# Fitting a helical minibinder to the loops of a cupredoxin domain

How can a helix grip loops that mix greasy side chains with charged ones and exposed backbone? Nonpolar groups favor burial, while polar groups need new partners once they lose their water. This is the problem posed by the site on our target, a cupredoxin domain-containing protein from Sphingomonadaceae.

Target sequence: MAWSRAIAHVSVAAVLFAVTGEAAGESVSGRQSRTFTIVIDKMAFGSASPDLRVGDAVVWINRDLFRHTATALDKSFDVDLEPGKSARITLTRPGVIAFVCRYHPGMKGKLQVHERR

Starting binder, 74 residues: QEEEEEEEEEEERIQQQLYLMMKDFKENGPKKGAKIYEKEMRELVKKFPKNSPLRERKARDFERAFDEFYKKYR

Predicted structure:
């Protein structure tokens, strides 16, 4: 019963809650972290929001029939997604973060991550 | 009837994915990447319904494209 240490059981289900919970909590707080979605479809990364900040979450969704990764060149994130899967990361570094798919060399993208305010 | 429309839509999606993969391979497939693309395309062709005539046709198109690539780069 008391085995759930705060960090031991962060699961895929927690990622899903973060995505759905953001839509419900629309009360305005300028410092509240937000969750953004990037869809991988048609051998391409979807557009990233220009308003990403350190502390925001990104949910990567693979809608292709191929396995893809979103792998930051600075190693600040790396998600590996079988077809139809998704994963959540939290942005920890400001700046322009280039990322690639490790399996498909034509798939490249960049995130512009602003400092936390 | 509804089943036929869903099957046709799925086949069309598979064809689009194959087209996009072959396009990426031709534009960006380095010497080291060809076998990875070949494996992925073989797996995708298997997602066609077993009796679909598209399965055989796409397998032949794919085989031809990779034969052409390997002849070019030895």
């Amino acid at each position: 019963m008391a085995w759930s240490r705060a960090i031991a059981h962060v699961s895929v289900a927690a990622v899903l809650f973060a995505v759905t919970g953001e839509a419900a909590g629309e009360s305005v707080s300028g410092r509240q972290s937000r969750t953004f979605t990037i869809v991988i479809d048609k051998m391409a990364f979807g557009s990233a929001s220009p308003d990403l900040r350190v502390g925001d979450a990104v949910v990567w969704i693979n809608r292709d029939l191929f396995r893809h990764t979103a792998t930051a060149l600075d190693k600040s994130f790396d998600v590996d997604l079988e077809p139809g899967k998704s994963a959540r990361i939290t942005l920890t570094r400001p700046g322009v973060i280039a990322f690639v798919c490790r399996y498909h060399p034509g798939m490249k993208g960049k995130l512009q991550v602003h400092e936390r305010r | 009837q509804e089943e036929e429309e869903e099957e046709e839509e799925e086949e069309e999606r598979i064809q689009q994915q194959l087209y996009l993969m072959m396009k990426d391979f031709k534009e960006n497939g380095p010497k080291k990447g060809a076998k990875i693309y070949e494996k992925e395309m073989r797996e995708l062709v298997k997602k066609f319904p077993k009796n679909s005539p598209l399965r055989e046709r796409k397998a032949r198109d794919f085989e031809r494209a990779f034969d052409e690539f390997y002849k070019k780069y030895r």

All structures and effects on binding here are computed, not measured. Substitutions are always in the binder, and each step is compared with the running best.

## 1. Position 20

Suppose the first helix carries phenylalanine in place of Leu20: would binding suffer? No, it is predicted to improve.

Both side chains rest against the target's Lys42 and Met43, and the ring may cover these flexible chains more fully. Although binder Asn28 loses touch with target Pro105, Phe20 is carried forward.

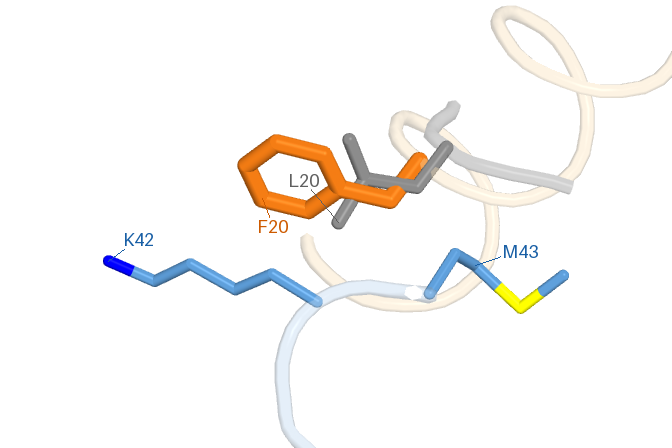
Phenylalanine in place of Leu20 beside target Lys42 and Met43, with the old side chain gray, the new one orange and target residues blue. These views use one predicted model apiece and draw its polar contacts as dashes; the description keeps to bonds found in a majority of the models.

## 2. Positions 33 and 37

Are threonine in place of Gly33 and glutamate in place of Tyr37 likely to hurt the interaction? No, they should help greatly, according to the prediction.

On the second helix, Thr33 reaches the target's Tyr103 and Pro105, where glycine made no lasting contact. Glu37 keeps tyrosine's contact with target His104 but gives up Pro105. Elsewhere, binder Gln16 meets target Lys42, Asp24 hydrogen-bonds to the target's Gly106 backbone, and Asn28 shifts from Gly106 to Pro105. Both substitutions stay, and their contributions cannot be separated.

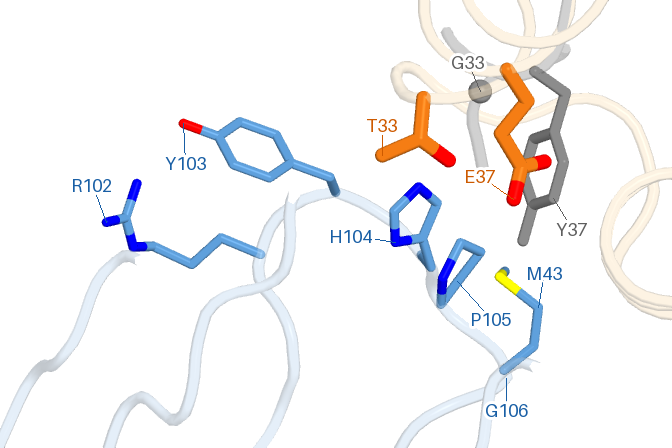
Threonine in place of Gly33 and glutamate in place of Tyr37, with target Tyr103, His104 and Pro105.

## 3. Position 16

True or false: with phenylalanine in place of Gln16, the binder falls behind the running best? True, its predicted binding is much weaker.

Glutamine lies against target Lys42, whereas the ring finds no steady partner. That single lost contact hardly explains so large a drop. Gln16 remains.

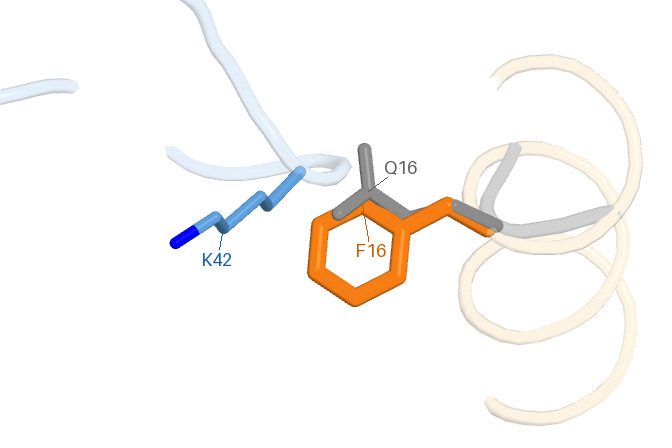
Phenylalanine in place of Gln16, near target Lys42.

## 4. Position 40

What is alanine in place of Glu40 likely to do to binding? It is expected to diminish it sharply, and no reliable bound arrangement emerges.

Glutamate lies against the target's Phe66 and His104 and hydrogen-bonds to the histidine. A methyl group probably cannot span that gap, and it offers no hydrogen bond. Glu40 is retained.

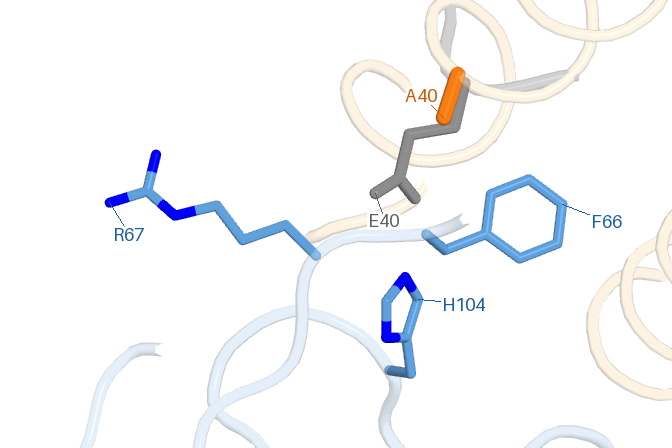
Alanine in place of Glu40, overlaid on the earlier pose, with target Phe66, Arg67 and His104.

## 5. Positions 21, 24, 28 and 40

Do leucine in place of Met21, serine in place of Asp24, histidine in place of Asn28 and glutamine in place of Glu40 improve, impair or maintain binding? They likely improve it, as modelled.

Gln40 keeps the target's Phe66 and the His104 hydrogen bond, and adds a bond to the Arg67 backbone, perhaps because an amide can donate as well as accept. Leu21 holds target Met43 and Phe66 but releases His104. Ser24 only grazes the target, losing the Gly106 bond, while His28, in the binder's loop, stays on Pro105. Binder Ile36 gains target Tyr103, and Gln16 leaves Lys42. All four substitutions go forward, with none individually credited.

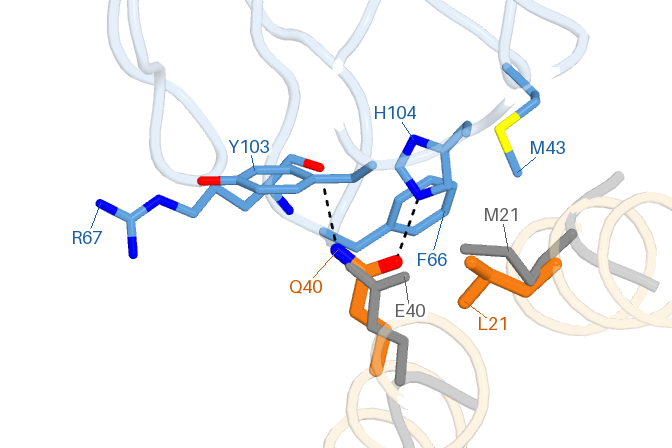
Glutamine in place of Glu40 and leucine in place of Met21, with target Met43, Phe66, Arg67 and His104.

## 6. Position 21

Is the version with glutamine in place of Leu21 a better binder than the running best? No, it is predicted to be far poorer, with no dependable placement on the target.

Leucine sits against the target's Met43 and Phe66. A polar amide plausibly pays a price for shedding water between these nonpolar neighbors. Leu21 stays.

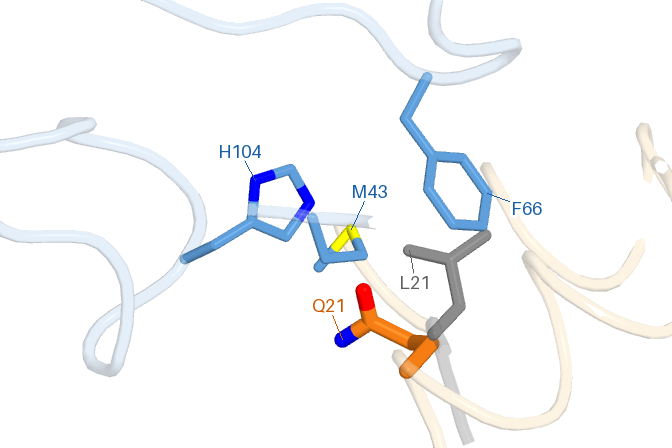
Glutamine in place of Leu21, with target Met43, Phe66 and His104.

## 7. Positions 20 and 25

Suppose we have leucine in place of Phe20 and tyrosine in place of Phe25: would the binder be poorer? No, it is computed to be about as good.

Leu20 still covers target Lys42 and Met43, and neither ring at 25 makes steady contact. The advantage of phenylalanine in step 1 may depend on its surroundings, or Tyr25 may offset its loss. Neither substitution is adopted.

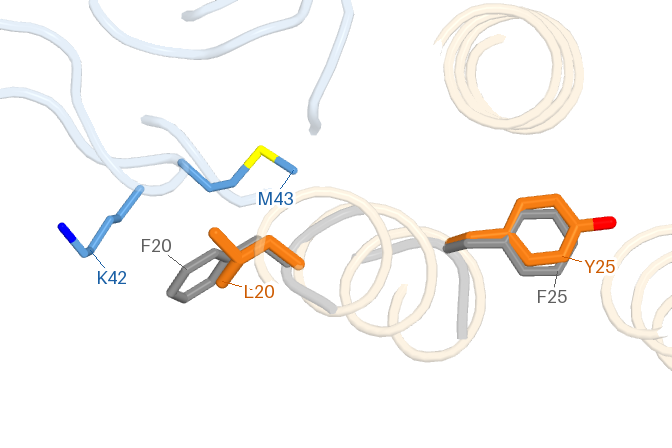
Leucine in place of Phe20 and tyrosine in place of Phe25, with target Lys42 and Met43.

## 8. Positions 13, 20, 21 and 44

Would leucine in place of Arg13, tryptophan in place of Phe20, methionine in place of Leu21 and phenylalanine in place of Leu44 hurt the interaction? Yes, badly, in a prediction that yields no trustworthy complex.

Leucine cannot reproduce arginine's hydrogen bond to the target's Arg63 backbone. Larger side chains at 20 and 44 might crowd target Met43 and Leu65, respectively. Methionine served at 21 earlier, making it a less likely cause. The set is dropped.

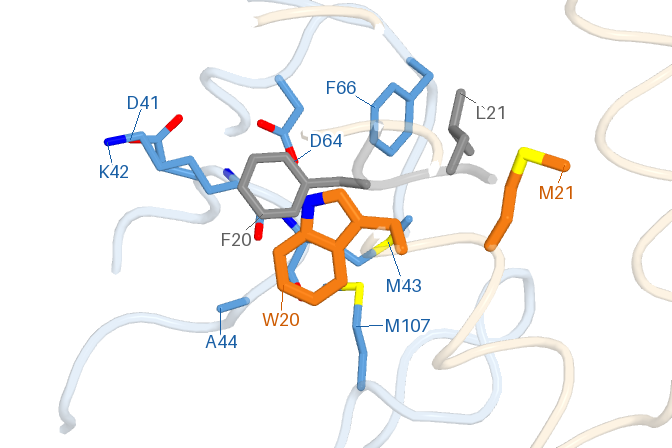
Tryptophan in place of Phe20 and methionine in place of Leu21, overlaid on the earlier pose near target Lys42, Met43 and Phe66.

## 9. Positions 14, 17, 37 and 40

True or false: phenylalanine in place of Ile14, asparagine in place of Gln17, tyrosine in place of Glu37 and glycine in place of Gln40 weaken binding? True, the predicted loss is large, and the binder's position becomes uncertain.

Gln17 lies along target Asp64, Leu65 and Phe66, hydrogen-bonding to Asp64 and the Leu65 backbone. The shorter asparagine may not reach. Glycine removes the side chain at 40, recalling step 4. Ile14 only brushed target Leu65, and Tyr37 was accommodated earlier. Blame cannot be assigned, and none is kept.

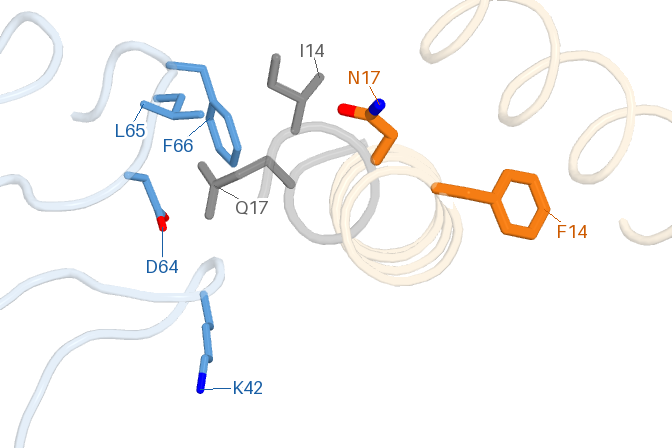
Asparagine in place of Gln17 and phenylalanine in place of Ile14, overlaid on the earlier pose beside target Asp64, Leu65 and Phe66.

## 10. Positions 13 and 28

What might glutamine in place of Arg13 and methionine in place of His28 do to binding? They are predicted to reduce it greatly.

Gln13 still touches target Leu65 but misses the Arg63 backbone, and binder Phe20 slips off target Met43. Met28 preserves the contact with target Pro105, so suspicion falls on position 13, without proof. Both are discarded.

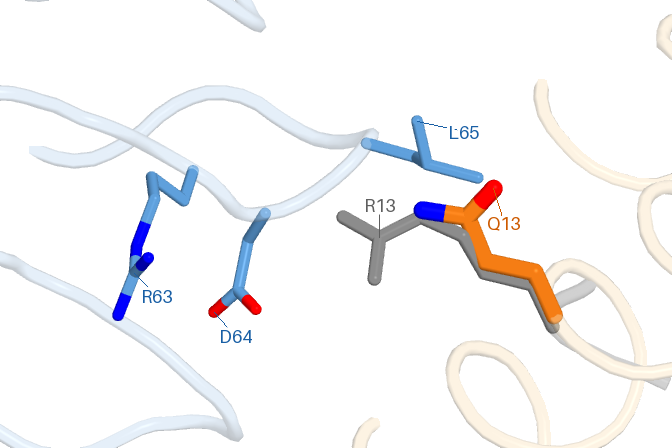
Glutamine in place of Arg13, with target Arg63, Asp64 and Leu65.

## 11. Position 37

Does serine in place of Glu37 improve, impair or maintain binding? It likely impairs it severely, and the modelled binder finds no convincing seat.

Glutamate, like tyrosine before it, reaches target His104. Serine is probably too short to do so. Glu37 stays.

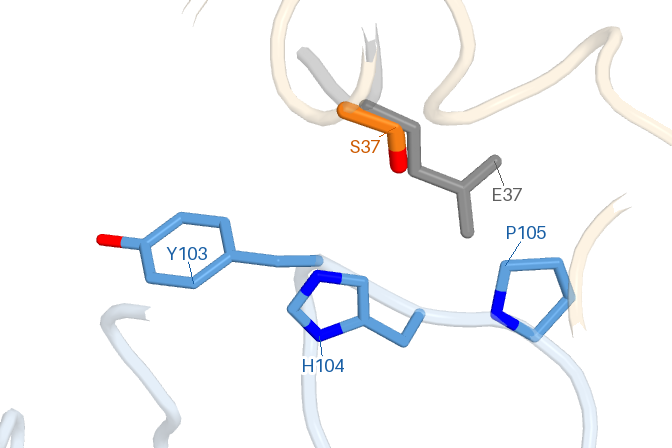
Serine in place of Glu37, with target Tyr103, His104 and Pro105.

## 12. Positions 13, 28, 36 and 37

Do serine in place of Arg13, asparagine in place of His28, proline in place of Ile36 and tryptophan in place of Glu37 make a better binder? No, a much poorer one is predicted, with no reliable docking.

Proline may distort the second helix where Ile36 meets target Tyr103. Serine lacks arginine's reach, and tryptophan could crowd target His104. Asn28 touched target Pro105 in earlier designs. No single cause is isolated, and all four are set aside.

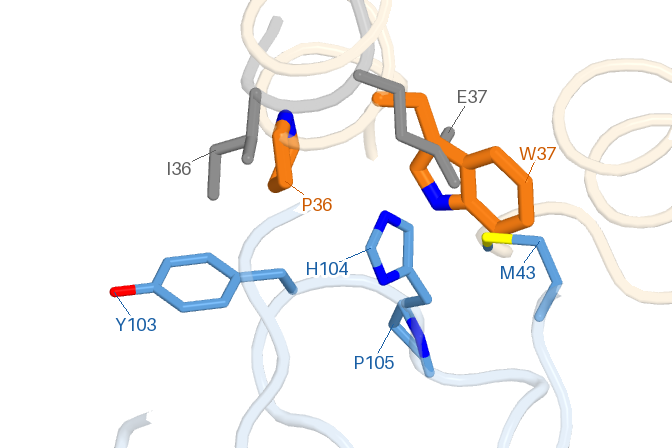
Tryptophan in place of Glu37 and proline in place of Ile36, with target Tyr103, His104 and Pro105.

## 13. Positions 19 and 56

Suppose we put asparagine in place of Tyr19 and lysine in place of Glu56: would binding weaken? No, it is expected to stay about the same.

Neither position, on the first and third helices respectively, holds the target before or after, which probably explains the tolerance. The running best is unchanged.

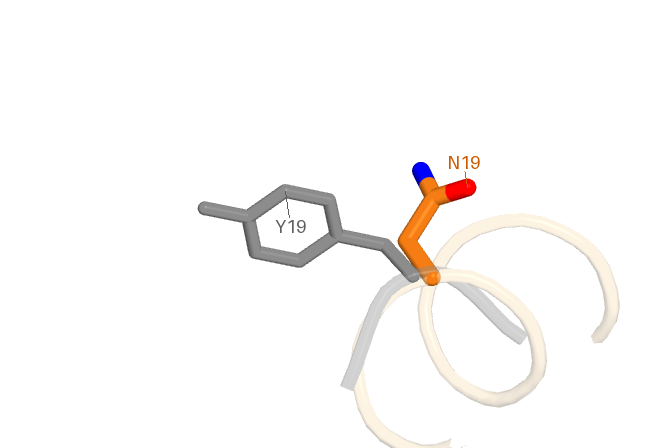
Asparagine in place of Tyr19, with no target residue close enough to draw.

## 14. Position 64

Is glutamate in place of the binder's Arg64 likely to hurt the interaction? No, predicted binding hardly changes.

This third-helix position has no lasting target contact with either charge. The substitution is not carried forward.

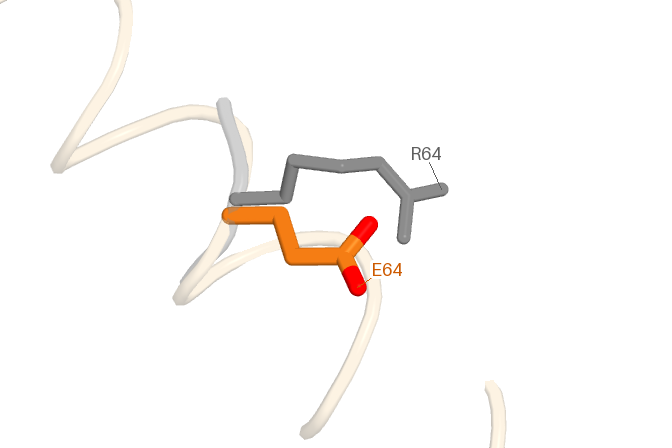
Glutamate in place of binder Arg64, with no target residue near enough to show.

## 15. Positions 13, 14, 17 and 37

True or false: lysine in place of Arg13, valine in place of Ile14, tryptophan in place of Gln17 and glycine in place of Glu37 leave a weaker binder? True, it is far weaker by prediction, and its placement is unresolved.

Lysine keeps arginine's charge but not its hydrogen-bonding geometry, and valine trims a marginal contact. Tryptophan is unlikely to reproduce glutamine's bonds to target Asp64 and Leu65, while glycine has no side chain for His104. Several may contribute, and none is kept.

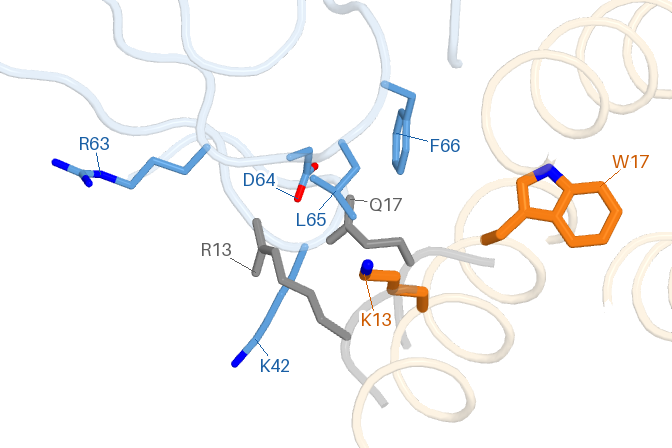
Tryptophan in place of Gln17 and lysine in place of Arg13, overlaid on the earlier pose beside target Arg63, Asp64, Leu65 and Phe66.

## 16. Positions 20 and 21

What are leucine in place of Phe20 and glutamine in place of Leu21 likely to do to binding? They are computed to diminish it, though less than Gln21 alone did.

Leu20 keeps target Lys42 and Met43. Gln21 now settles against Met43 and Phe66 and hydrogen-bonds to target His104, while binder Lys31 reaches target Pro105. The smaller neighbor may give the amide room, but the new bond apparently does not repay its burial. The pair is rejected.

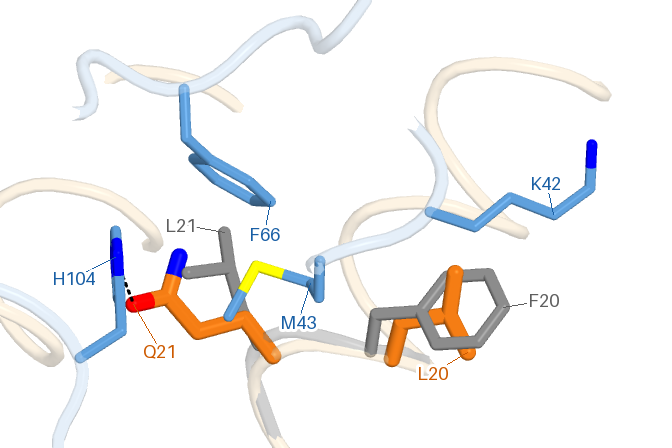
Glutamine in place of Leu21 and leucine in place of Phe20, with target Lys42, Met43, Phe66 and His104.

## 17. Positions 13 and 20

Do asparagine in place of Arg13 and glutamate in place of Phe20 improve, impair or maintain binding? They are predicted to impair it heavily.

Asn13 loses the bond to the target's Arg63 backbone and scarcely reaches Leu65. Glu20 touches target Met43 but leaves Lys42, despite their opposite charges. Binder Leu21 also loses target Met43, and Thr33 loses Tyr103, suggesting a wider loosening. Neither substitution is kept.

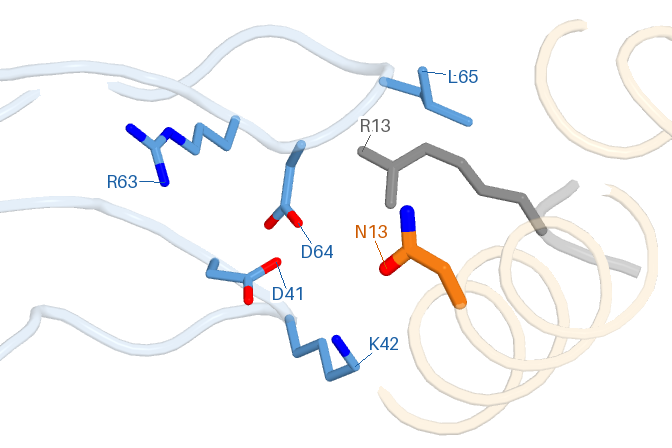
Asparagine in place of Arg13, with target Arg63, Asp64 and Leu65.

## What this target asks of a binder

The best design comes from step 5 and combines Phe20, Leu21, Ser24, His28, Thr33, Glu37 and Gln40. It has a confidently modelled interface and is predicted to bind far better than the start.

Final sequence: QEEEEEEEEEEERIQQQLYFLMKSFKEHGPKKTAKIEEKQMRELVKKFPKNSPLRERKARDFERAFDEFYKKYR

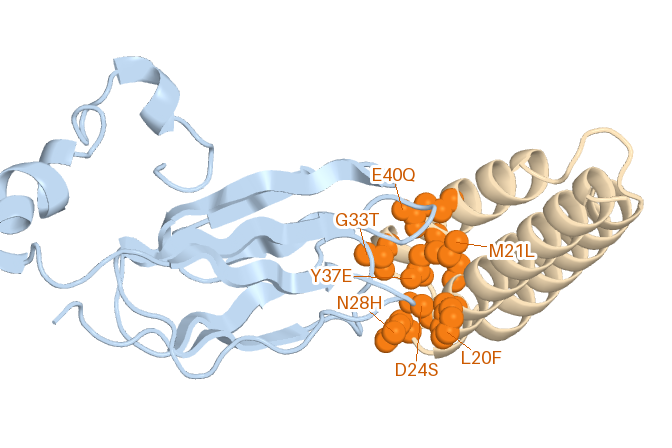
The final complex, with the target pale blue, the binder pale orange and side chains that differ from the start as orange spheres.

On the first helix, the predictions favor long hydrogen-bonding side chains: Arg13 for the target's Arg63 backbone, and Gln17 for Asp64 and the Leu65 backbone. Every replacement of these fares badly, though always alongside other substitutions. Positions 20 and 21 suit nonpolar residues, with phenylalanine or leucine at 20 over target Lys42 and Met43, and leucine at 21 against Met43 and Phe66.

On the second helix, they favor Glu37 reaching target His104 and Gln40 bonding to both His104 and the Arg67 backbone. Binder Thr33, Ile36 and the loop's His28 cover the target's Tyr103 and Pro105 between them, while Leu44 rests on Leu65.

The predictions discourage very short side chains at 37 and 40, glutamine at 21 and phenylalanine at 16. The substitutions tried at 19, 56 and 64, which make no steady target contact, leave expected binding about the same.